# Designing an antibody against the bacterial protein E285

The target is E285, a bacterial protein, and the sequence used here may be just one of its domains: MNGIKALAASLNDLHQQMVLAYTPIVQDIIQSGSQDVQEIEHTLDHLLTCAGHPQGLLLFKSLCRHYYGIDPAAAAQHVHFYREWYEDQESEVRRSG

The starting design is an antibody Fv, a pair of heavy and light variable domains: VH: EVQLVQSGAEVKKPGESLKISCKGSGYTFDDYPISWVRQMPGKGLEWMGFIFLEEDVINYAPSFQGQVTISADKSISTAYLQWSSLKASDTAMYYCARLVLEGTKTRIDSWGQGTLVTVSS VL: DIQMTQSPSSLSASVGDRVTITCRASQSISSYLAWYQQKPGKAPKLLIYAADYLESGVPSRFSGSGSGTDFTLTISSLQPEDFATYYCQQLRFTPLTFGQGTKVEIK

This is the structural model for those sequences.
């Protein structure tokens, strides 16, 4: 029962829609063995916006893994951006309310 | 400075077509979805839909599906809202707005000045 | 579609009053909620996002709270420039629906 509802809710979820849009792009990069650094980094930057969603994080990690085989230092830099975006923001002081 | 500049006010008759524009500047236009929002005279805000510019994915609110067309020309950092045949009930203010996706921090952080569309016989 | 219901639809208040506006979602939206202020003839302006984060440049008298289905915007001491219409918006599921608005007027 909840599996059908979860799938339907997932299709309307804003970040899931972005994940669905990027899934074939990431798969094509990995499956073709692409070494197009400009495309890979552009895609990682967009995936970062949805990497707070679990499926978005999975895509981000898989592309980072592919990129690590090309430029380990640049791939590590994108992992650093994720930590700045999500882990450092979790330590930010919330405003009083 | 993030800016969204919309085309000027329009006065139209029922049955006419119309295409209004929203030009973004001060940021990488393709990196952020553009939403369209309607506000009928004296009424609240209605989300019409958005376009994911990089992905070329368009999502319409159900009440606007088939009623308008959302599009963009990325080469000139411009989004469009278009009617093939205007109705008097299309009389409203139309805003374009930049959507920032950031998990729970997702928000519309910048709005165009609005385009007033008046449709009367 | 997720319906967003604001209460009250309008209110009258004096400068210095504490004002509370509520927004209820028809199903859970976690904290995917923003608040906007709109003055007549002007575009809306973002006040609060993620239910309780204050947008840069917004005065600290504005605060937000809530998660799930029930959310609150509070103005701790109403100022003359705060007389406007306020909207909530859920940003978790498309369509990204707005509440119907709350007009805050001078008593």
């Amino acid at each position: 029962m909840n599996g059908i509802k979860a799938l339907a809710a997932s299709l309307n979820d804003l970040h899931q829609q972005m994940v669905l849009a990027y899934t074939p792009i990431v798969q094509d990069i990995i499956q073709s063995g692409s070494q197009d650094v400009q495309e890979i980094e552009h895609t990682l930057d967009h995936l970062l916006t949805c990497a707070g969603h679990p499926q978005g994080l999975l895509l981000f990690k898989s592309l980072c893994r592919h990129y690590y085989g090309i430029d380990p230092a640049a791939a590590a830099q994108h992992v650093h951006f994720y930590r700045e975006w999500y882990e450092d923001q979790e330590s930010e002081v919330r405003r009083s309310g | 400075e993030v800016q969204l500049v919309q085309s000027g006010a329009e006065v139209k008759k029922p049955g006419e077509s119309l295409k209004i524009s929203c030009k973004g500047s001060g940021y990488t236009f393709d990196d952020y979805p553009i939403s369209w929002v309607r506000q009928m005279p004296g009424k609240g805000l209605e989300w019409m839909g958005f376009i994911f510019l990089e992905e070329d994915v368009i999502n319409y609110a159900p009440s606007f599906q088939g009623q308008v067309t959302i599009s963009a020309d990325k080469s000139i950092s411009t989004a469009y809202l278009q009617w093939s045949s205007l109705k008097a009930s299309d009389t409203a203010m139309y805003y374009c707005a930049r959507l920032v996706l950031e998990g729970t921090k997702t928000r519309i952080d910048s709005w165009g000045q609005g385009t007033l569309v008046t449709v009367s016989s | 579609d997720i319906q967003m219901t604001q209460s009250p639809s309008s209110l009258s208040a004096s400068v210095g009053d504490r004002v509370t506006i509520t927004c209820r979602a028809s199903q859970s939206i976690s904290s995917y909620l923003a608040w906007y202020q709109q003055k007549p003839g002007k575009a809306p302006k973002l006040l609060i996002y993620a239910a309780d984060y204050l947008e840069s440049g917004v005065p600290s008298r504005f605060s937000g709270s809530g998660s799930g289905t029930d959310f609150t915007l509070t103005i701790s001491s109403l100022q003359p420039e705060d007389f406007a219409t306020y909207y909530c918006q859920q940003l978790r599921f498309t369509p990204l629906t707005f509440g119907q608005g709350t007009k805050v007027e001078i008593k």

Binder residues carry H: for the heavy chain or L: for the light chain, while target residues have no prefix. Numbering runs sequentially along each chain. All structures and outcomes here are computed predictions, and none has been tested experimentally.

The starting design sits against a mostly helical surface. H:F50, H:F52, H:L101 and L:L96 cover a hydrophobic patch formed by L14 and M18. Nearby, CDR-H2 sets H:E54 against H42 and H46, and H:E55 against A21 and Y22. CDR-H3 reaches H15, W85, Q89 and E92. In the light chain, CDR-L3 follows the stretch from A9 to Q17, and CDR-L2 meets R94 and R95 in the target's tail. Each trial makes one or two swaps in the best design so far, called the incumbent.

Trial 1. My guess is that H:E54Y with H:G103E greatly strengthens predicted binding. The glutamate at H:54 touches H42 and H46. Tyrosine keeps both neighbours, adds Y22 and I25, and hydrogen-bonds to T43 in place of H42. H:E103 exchanges glycine's backbone bond to H15 for one to T49 and rests against G52 and H53. Both larger side chains plausibly fill unused space, though their contributions can't be separated. The pair becomes the incumbent.

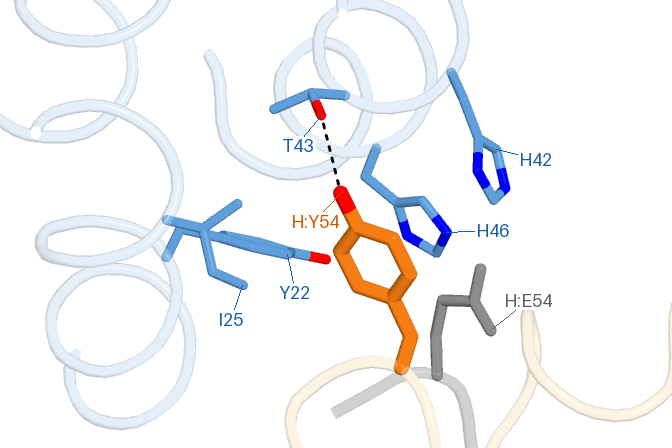
H:E54Y beside Y22, I25, H42, T43 and H46, with the old side chain in gray, the new one in orange and target residues in blue. Dashes in these pictures mark polar contacts in a single prediction; the text counts only contacts that most of the models share.

Trial 2. After H:E102L and L:L54W, predicted binding is worse than the incumbent's. H:L102 keeps glutamate's contact with W85 and adds Y86. L:W54 reaches V93 and R95, where the incumbent's leucine has no steady partner. Elsewhere, H:L101 loses its backbone bond to T49, and H:D31 no longer nestles against H42. The new hydrophobic contacts may come at the expense of the existing fit, and both swaps are dropped.

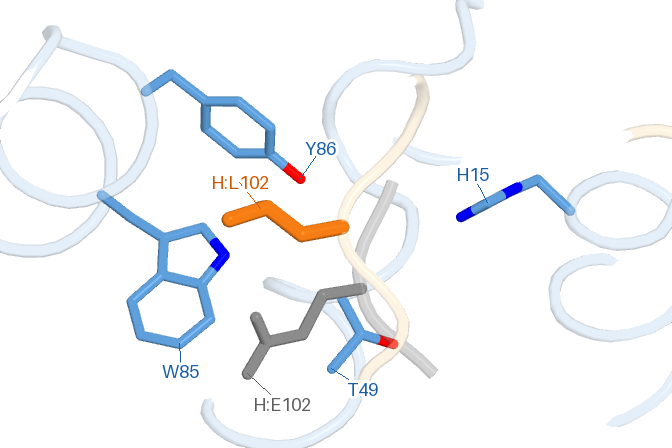
H:E102L with H15, T49, W85 and Y86.

Trial 3. It would seem that L:Y49M with L:R92D leaves predicted affinity far lower. In the incumbent, L:Y49 has no lasting target contact, whereas L:R92 forms a salt bridge with D13 and a backbone bond with L14. Aspartate would put a negative charge beside D13, making repulsion a reasonable suspect. However, the variant can't be placed reliably on the target, and the framework swap may also matter. The incumbent stays.

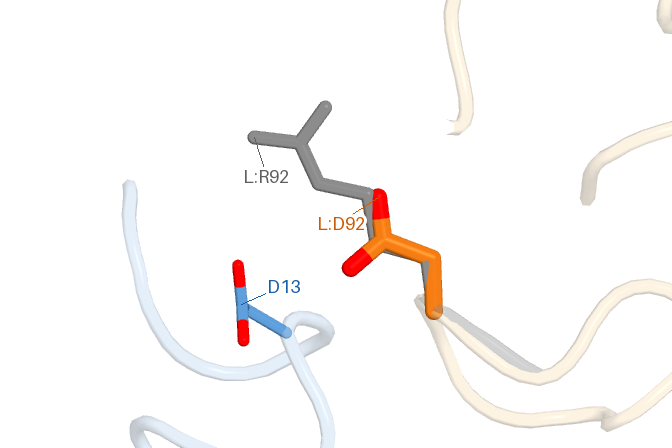
L:R92D near D13, with the variant laid onto the earlier design's pose.

Trial 4. Here's my read on H:L101I: probably a gain in modelled affinity. Leucine touches L14 and M18 and makes a backbone bond to T49. Isoleucine gives up that bond but adds H15 to its neighbours, while H:E103 gains contacts with H15 and C50. The two side chains are the same size, so branching closer to the backbone seems to suit the shape of this patch. The swap is carried forward.

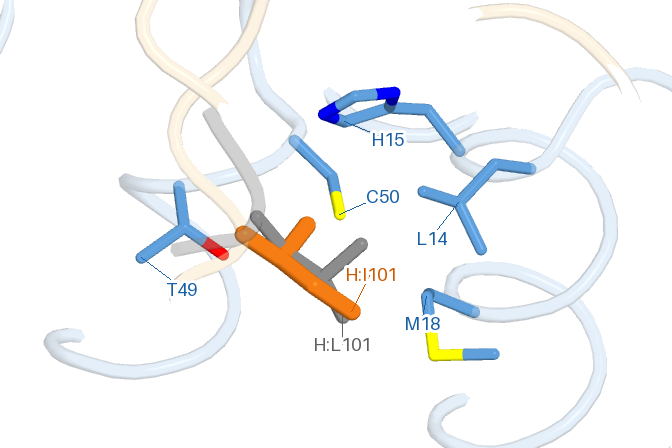
H:L101I among L14, H15, M18, T49 and C50.

Trial 5. My guess is that H:E55V with L:Y53F strengthens predicted binding by a wide margin. H:E55 lies against A21 and I25 in the incumbent, and valine settles against A21 and Y22. Removing a charge from this largely nonpolar spot should lower the cost of shedding water. L:F53 leans on E92 and R94, where tyrosine only grazes E92 and R95. Either swap could contribute, and both join the incumbent.

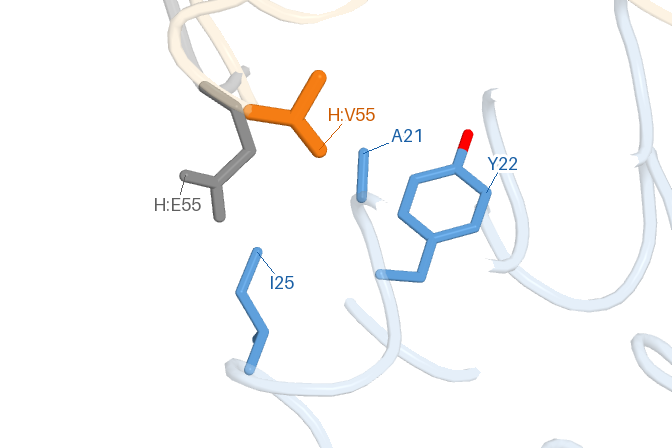
H:E55V beside A21, Y22 and I25.

Trial 6. With H:I101S, computed binding is worse than the incumbent's. Serine hydrogen-bonds to H15 and makes a backbone bond to T49, but gives up isoleucine's close fit against L14, H15 and M18. The polar bonds apparently don't repay the loss of hydrophobic cover, so isoleucine stays.

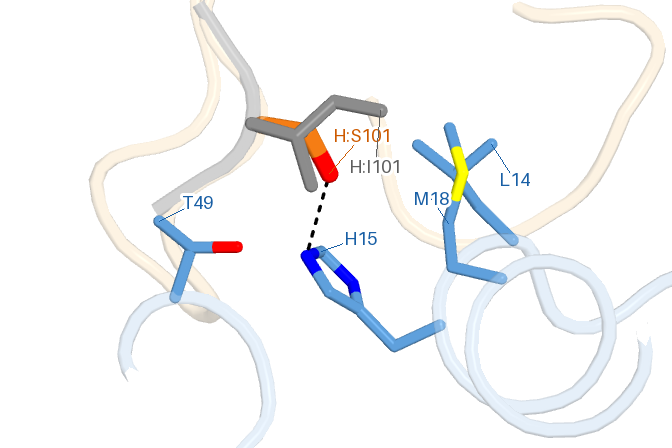
H:I101S with L14, H15, M18 and T49.

Trial 7. H:V55P would seem to leave predicted affinity lower. Proline touches A21 and Y22 just as valine does, so the local contacts don't explain the result. Its rigid backbone may shift the loop and the binder's seating, which would fit the loosening of H:D31 at H42 and of H:E103 at H15 and T49. Valine is retained.

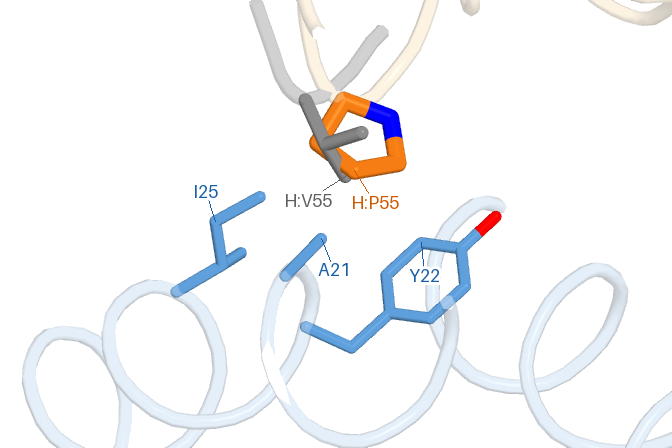
H:V55P next to A21, Y22 and I25.

Trial 8. My read on H:Y54I with H:E102T: probably a large loss in modelled affinity. H:I54 reaches only A21 and I25, abandoning tyrosine's contacts with Y22, H42 and H46 and its hydrogen bond to T43. H:T102 leaves W85 for H15 and T49. Losing the broad aromatic ring is a plausible cause, although the second swap prevents a firm assignment. Neither is kept.

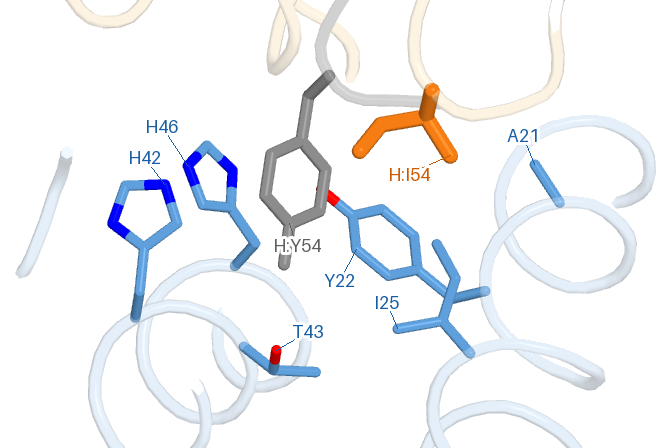
H:Y54I with A21, Y22, I25, H42, T43 and H46.

Trial 9. My guess is that H:K105S with L:Y49L weakens predicted binding. Short, neutral serine can't reproduce lysine's salt bridge with E92, and nearby H:E103 slips away from H15 and C50. Neither tyrosine nor leucine at L:49 holds a steady target contact, so any effect there is presumably indirect. The incumbent is unchanged.

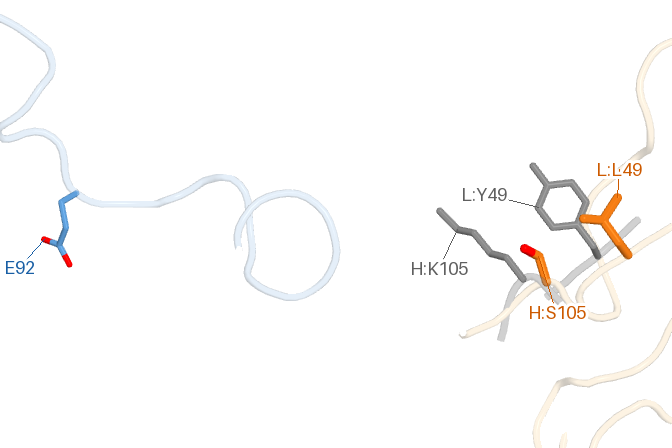
H:K105S and L:Y49L, shown with E92.

Trial 10. After H:I101T and L:L91F, binding is expected to be worse than the incumbent's. Threonine branches like isoleucine but is smaller and polar, and it touches T49 in place of L14, H15 and M18. L:F91 only skims the target, much as leucine does. Together with the serine result, this suggests that H:101 needs nonpolar bulk as well as shape. Both swaps are set aside.

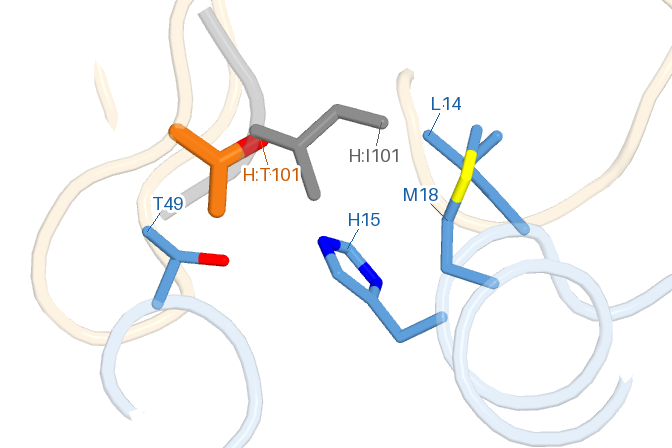
H:I101T beside L14, H15, M18 and T49.

Trial 11. It would seem that H:N59T leaves predicted affinity about where it is. Asparagine hydrogen-bonds to Q17, while threonine merely brushes it. That bond may be worth little because water can satisfy the same polar groups. With no clear gain, the incumbent keeps asparagine.

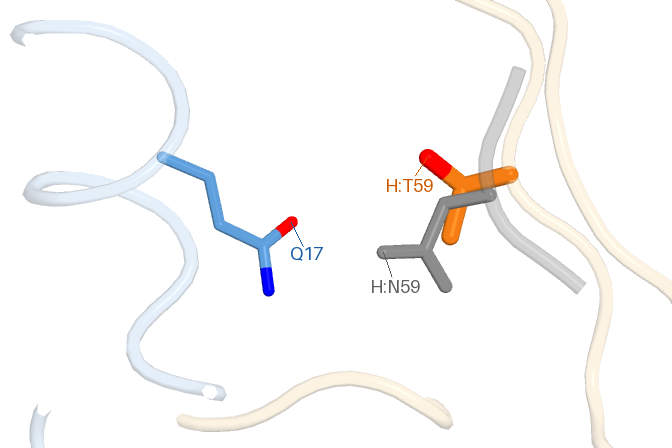
H:N59T next to Q17.

Trial 12. Here's my read on H:F52L: probably a steep drop in computed affinity. Phenylalanine spans M18 and H46, but leucine reaches only M18. Farther away, H:E103 loses its contact with C50 and hydrogen bonds to T49 and H53. Since both side chains are hydrophobic, the ring's reach and flat face are probably what count, perhaps by steadying the whole heavy chain on the target. Phenylalanine stays.

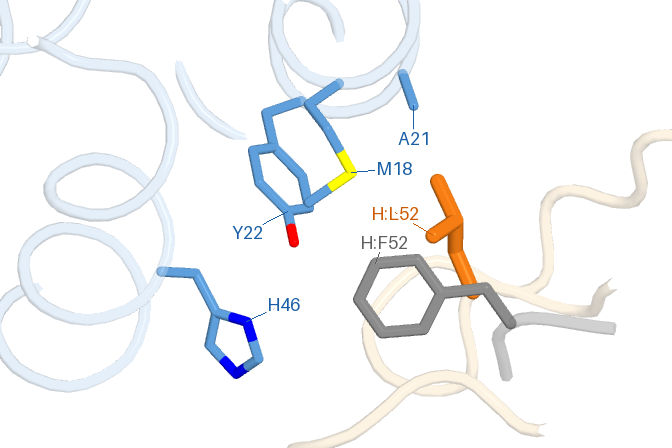
H:F52L with M18, A21, Y22 and H46.

Trial 13. My guess is that H:V55S with L:T94S sharply weakens predicted binding. H:S55 still meets A21 and Y22, but offers less nonpolar surface than valine. L:S94 keeps the backbone-to-backbone bond with N12 while losing threonine's additional hydrogen bonds to N12 and Q17. Threonine's methyl group may help orient its hydroxyl. Either change could be costly, and neither goes forward.

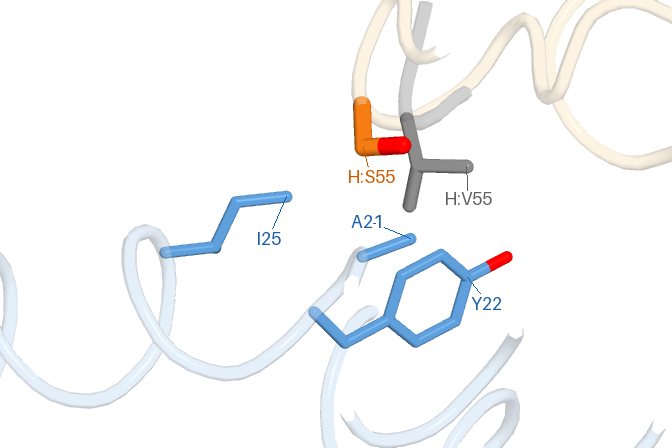
H:V55S beside A21, Y22 and I25.

Trial 14. With L:F53N, modelled binding is on par with the incumbent's. Asparagine lets go of E92 and R94, and neighbouring L:D52 loses its salt bridge to R94, so these tail contacts appear to contribute little. This hints that H:E55V matters more than its partner in trial 5, though it isn't tested alone. The incumbent keeps phenylalanine.

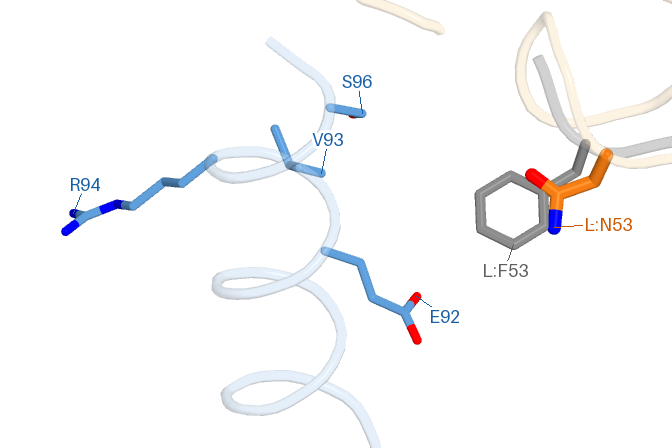
L:F53N with E92, V93, R94 and S96.

Trial 15. H:V57T with H:E103R would seem to leave predicted affinity lower. H:57 makes only glancing contact with A21 in either form. H:E103, however, nestles among H15, C50, G52 and Y86, with hydrogen bonds to H15, T49, G52 and H53. Arginine retains just the backbone bond to H15 and the contact with Y86. The loop at G52 and H53 probably suits a hydrogen-bond acceptor better than a long, positive donor, though the paired swap leaves some doubt. Both are dropped.

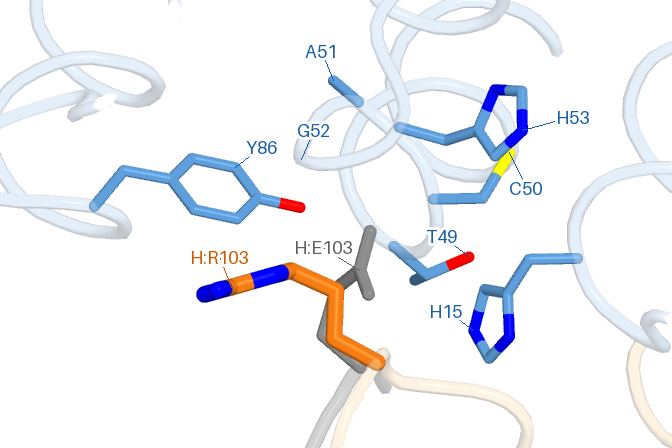
H:E103R among H15, T49, C50, A51, G52, H53 and Y86.

Trial 16. My read on H:F50W with L:F93L: probably a large loss in predicted affinity. Tryptophan keeps L14 and adds M18, while L:L93 holds N12 and D13 but no longer reaches A9. H:E103 also loses some of its hold on H15, T49 and H53. Crowding by the larger ring and thinner coverage by leucine are both possible explanations. The incumbent stands.

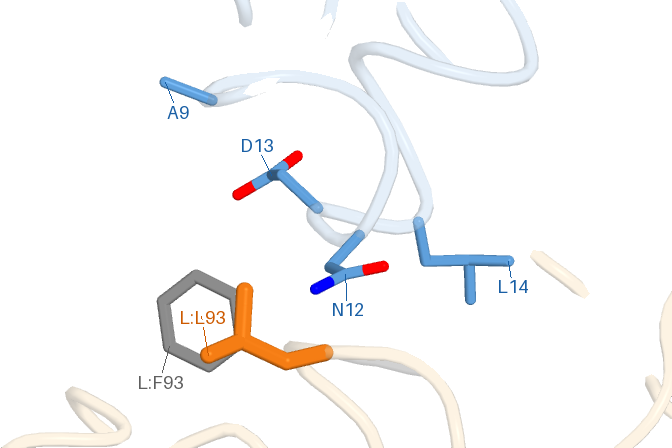
L:F93L beside A9, N12, D13 and L14.

The best design overall comes from trial 5 and carries H:E54Y, H:E55V, H:L101I, H:G103E and L:Y53F. Its interface is modelled with confidence, and it is predicted to bind far better than the starting design.

Its sequence is: VH: EVQLVQSGAEVKKPGESLKISCKGSGYTFDDYPISWVRQMPGKGLEWMGFIFLYVDVINYAPSFQGQVTISADKSISTAYLQWSSLKASDTAMYYCARLVIEETKTRIDSWGQGTLVTVSS VL: DIQMTQSPSSLSASVGDRVTITCRASQSISSYLAWYQQKPGKAPKLLIYAADFLESGVPSRFSGSGSGTDFTLTISSLQPEDFATYYCQQLRFTPLTFGQGTKVEIK

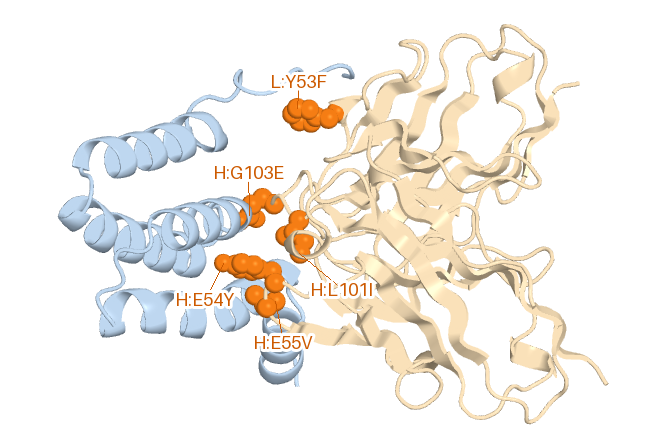
The whole final complex, with the target in pale blue, the binder in pale orange and side chains that differ from the start as orange spheres.

So what does E285 want from a binder? The predictions favor closely fitted hydrophobic cover from the heavy chain. The clearest cases are isoleucine at H:101, over L14, H15 and M18, and phenylalanine at H:52, bridging M18 and H46. They also favor tyrosine at H:54, reaching from Y22 to H46, and compact, nonpolar valine at H:55, though support for these comes mostly from paired swaps.

Around that core, and with the same caution, the predictions favor glutamate at H:103 by G52 and H53, positive charges at H:105 and L:92 facing E92 and D13, threonine at L:94, and phenylalanines at H:50 and L:93. H:59 and L:53 look more forgiving. The changes to avoid are small polar residues at H:101, proline at H:55, loss of the rings at H:52 or H:54, and charge reversal at L:92 or H:103. Extra contacts alone are a poor guide, since several variants gain them while loosening the fit elsewhere.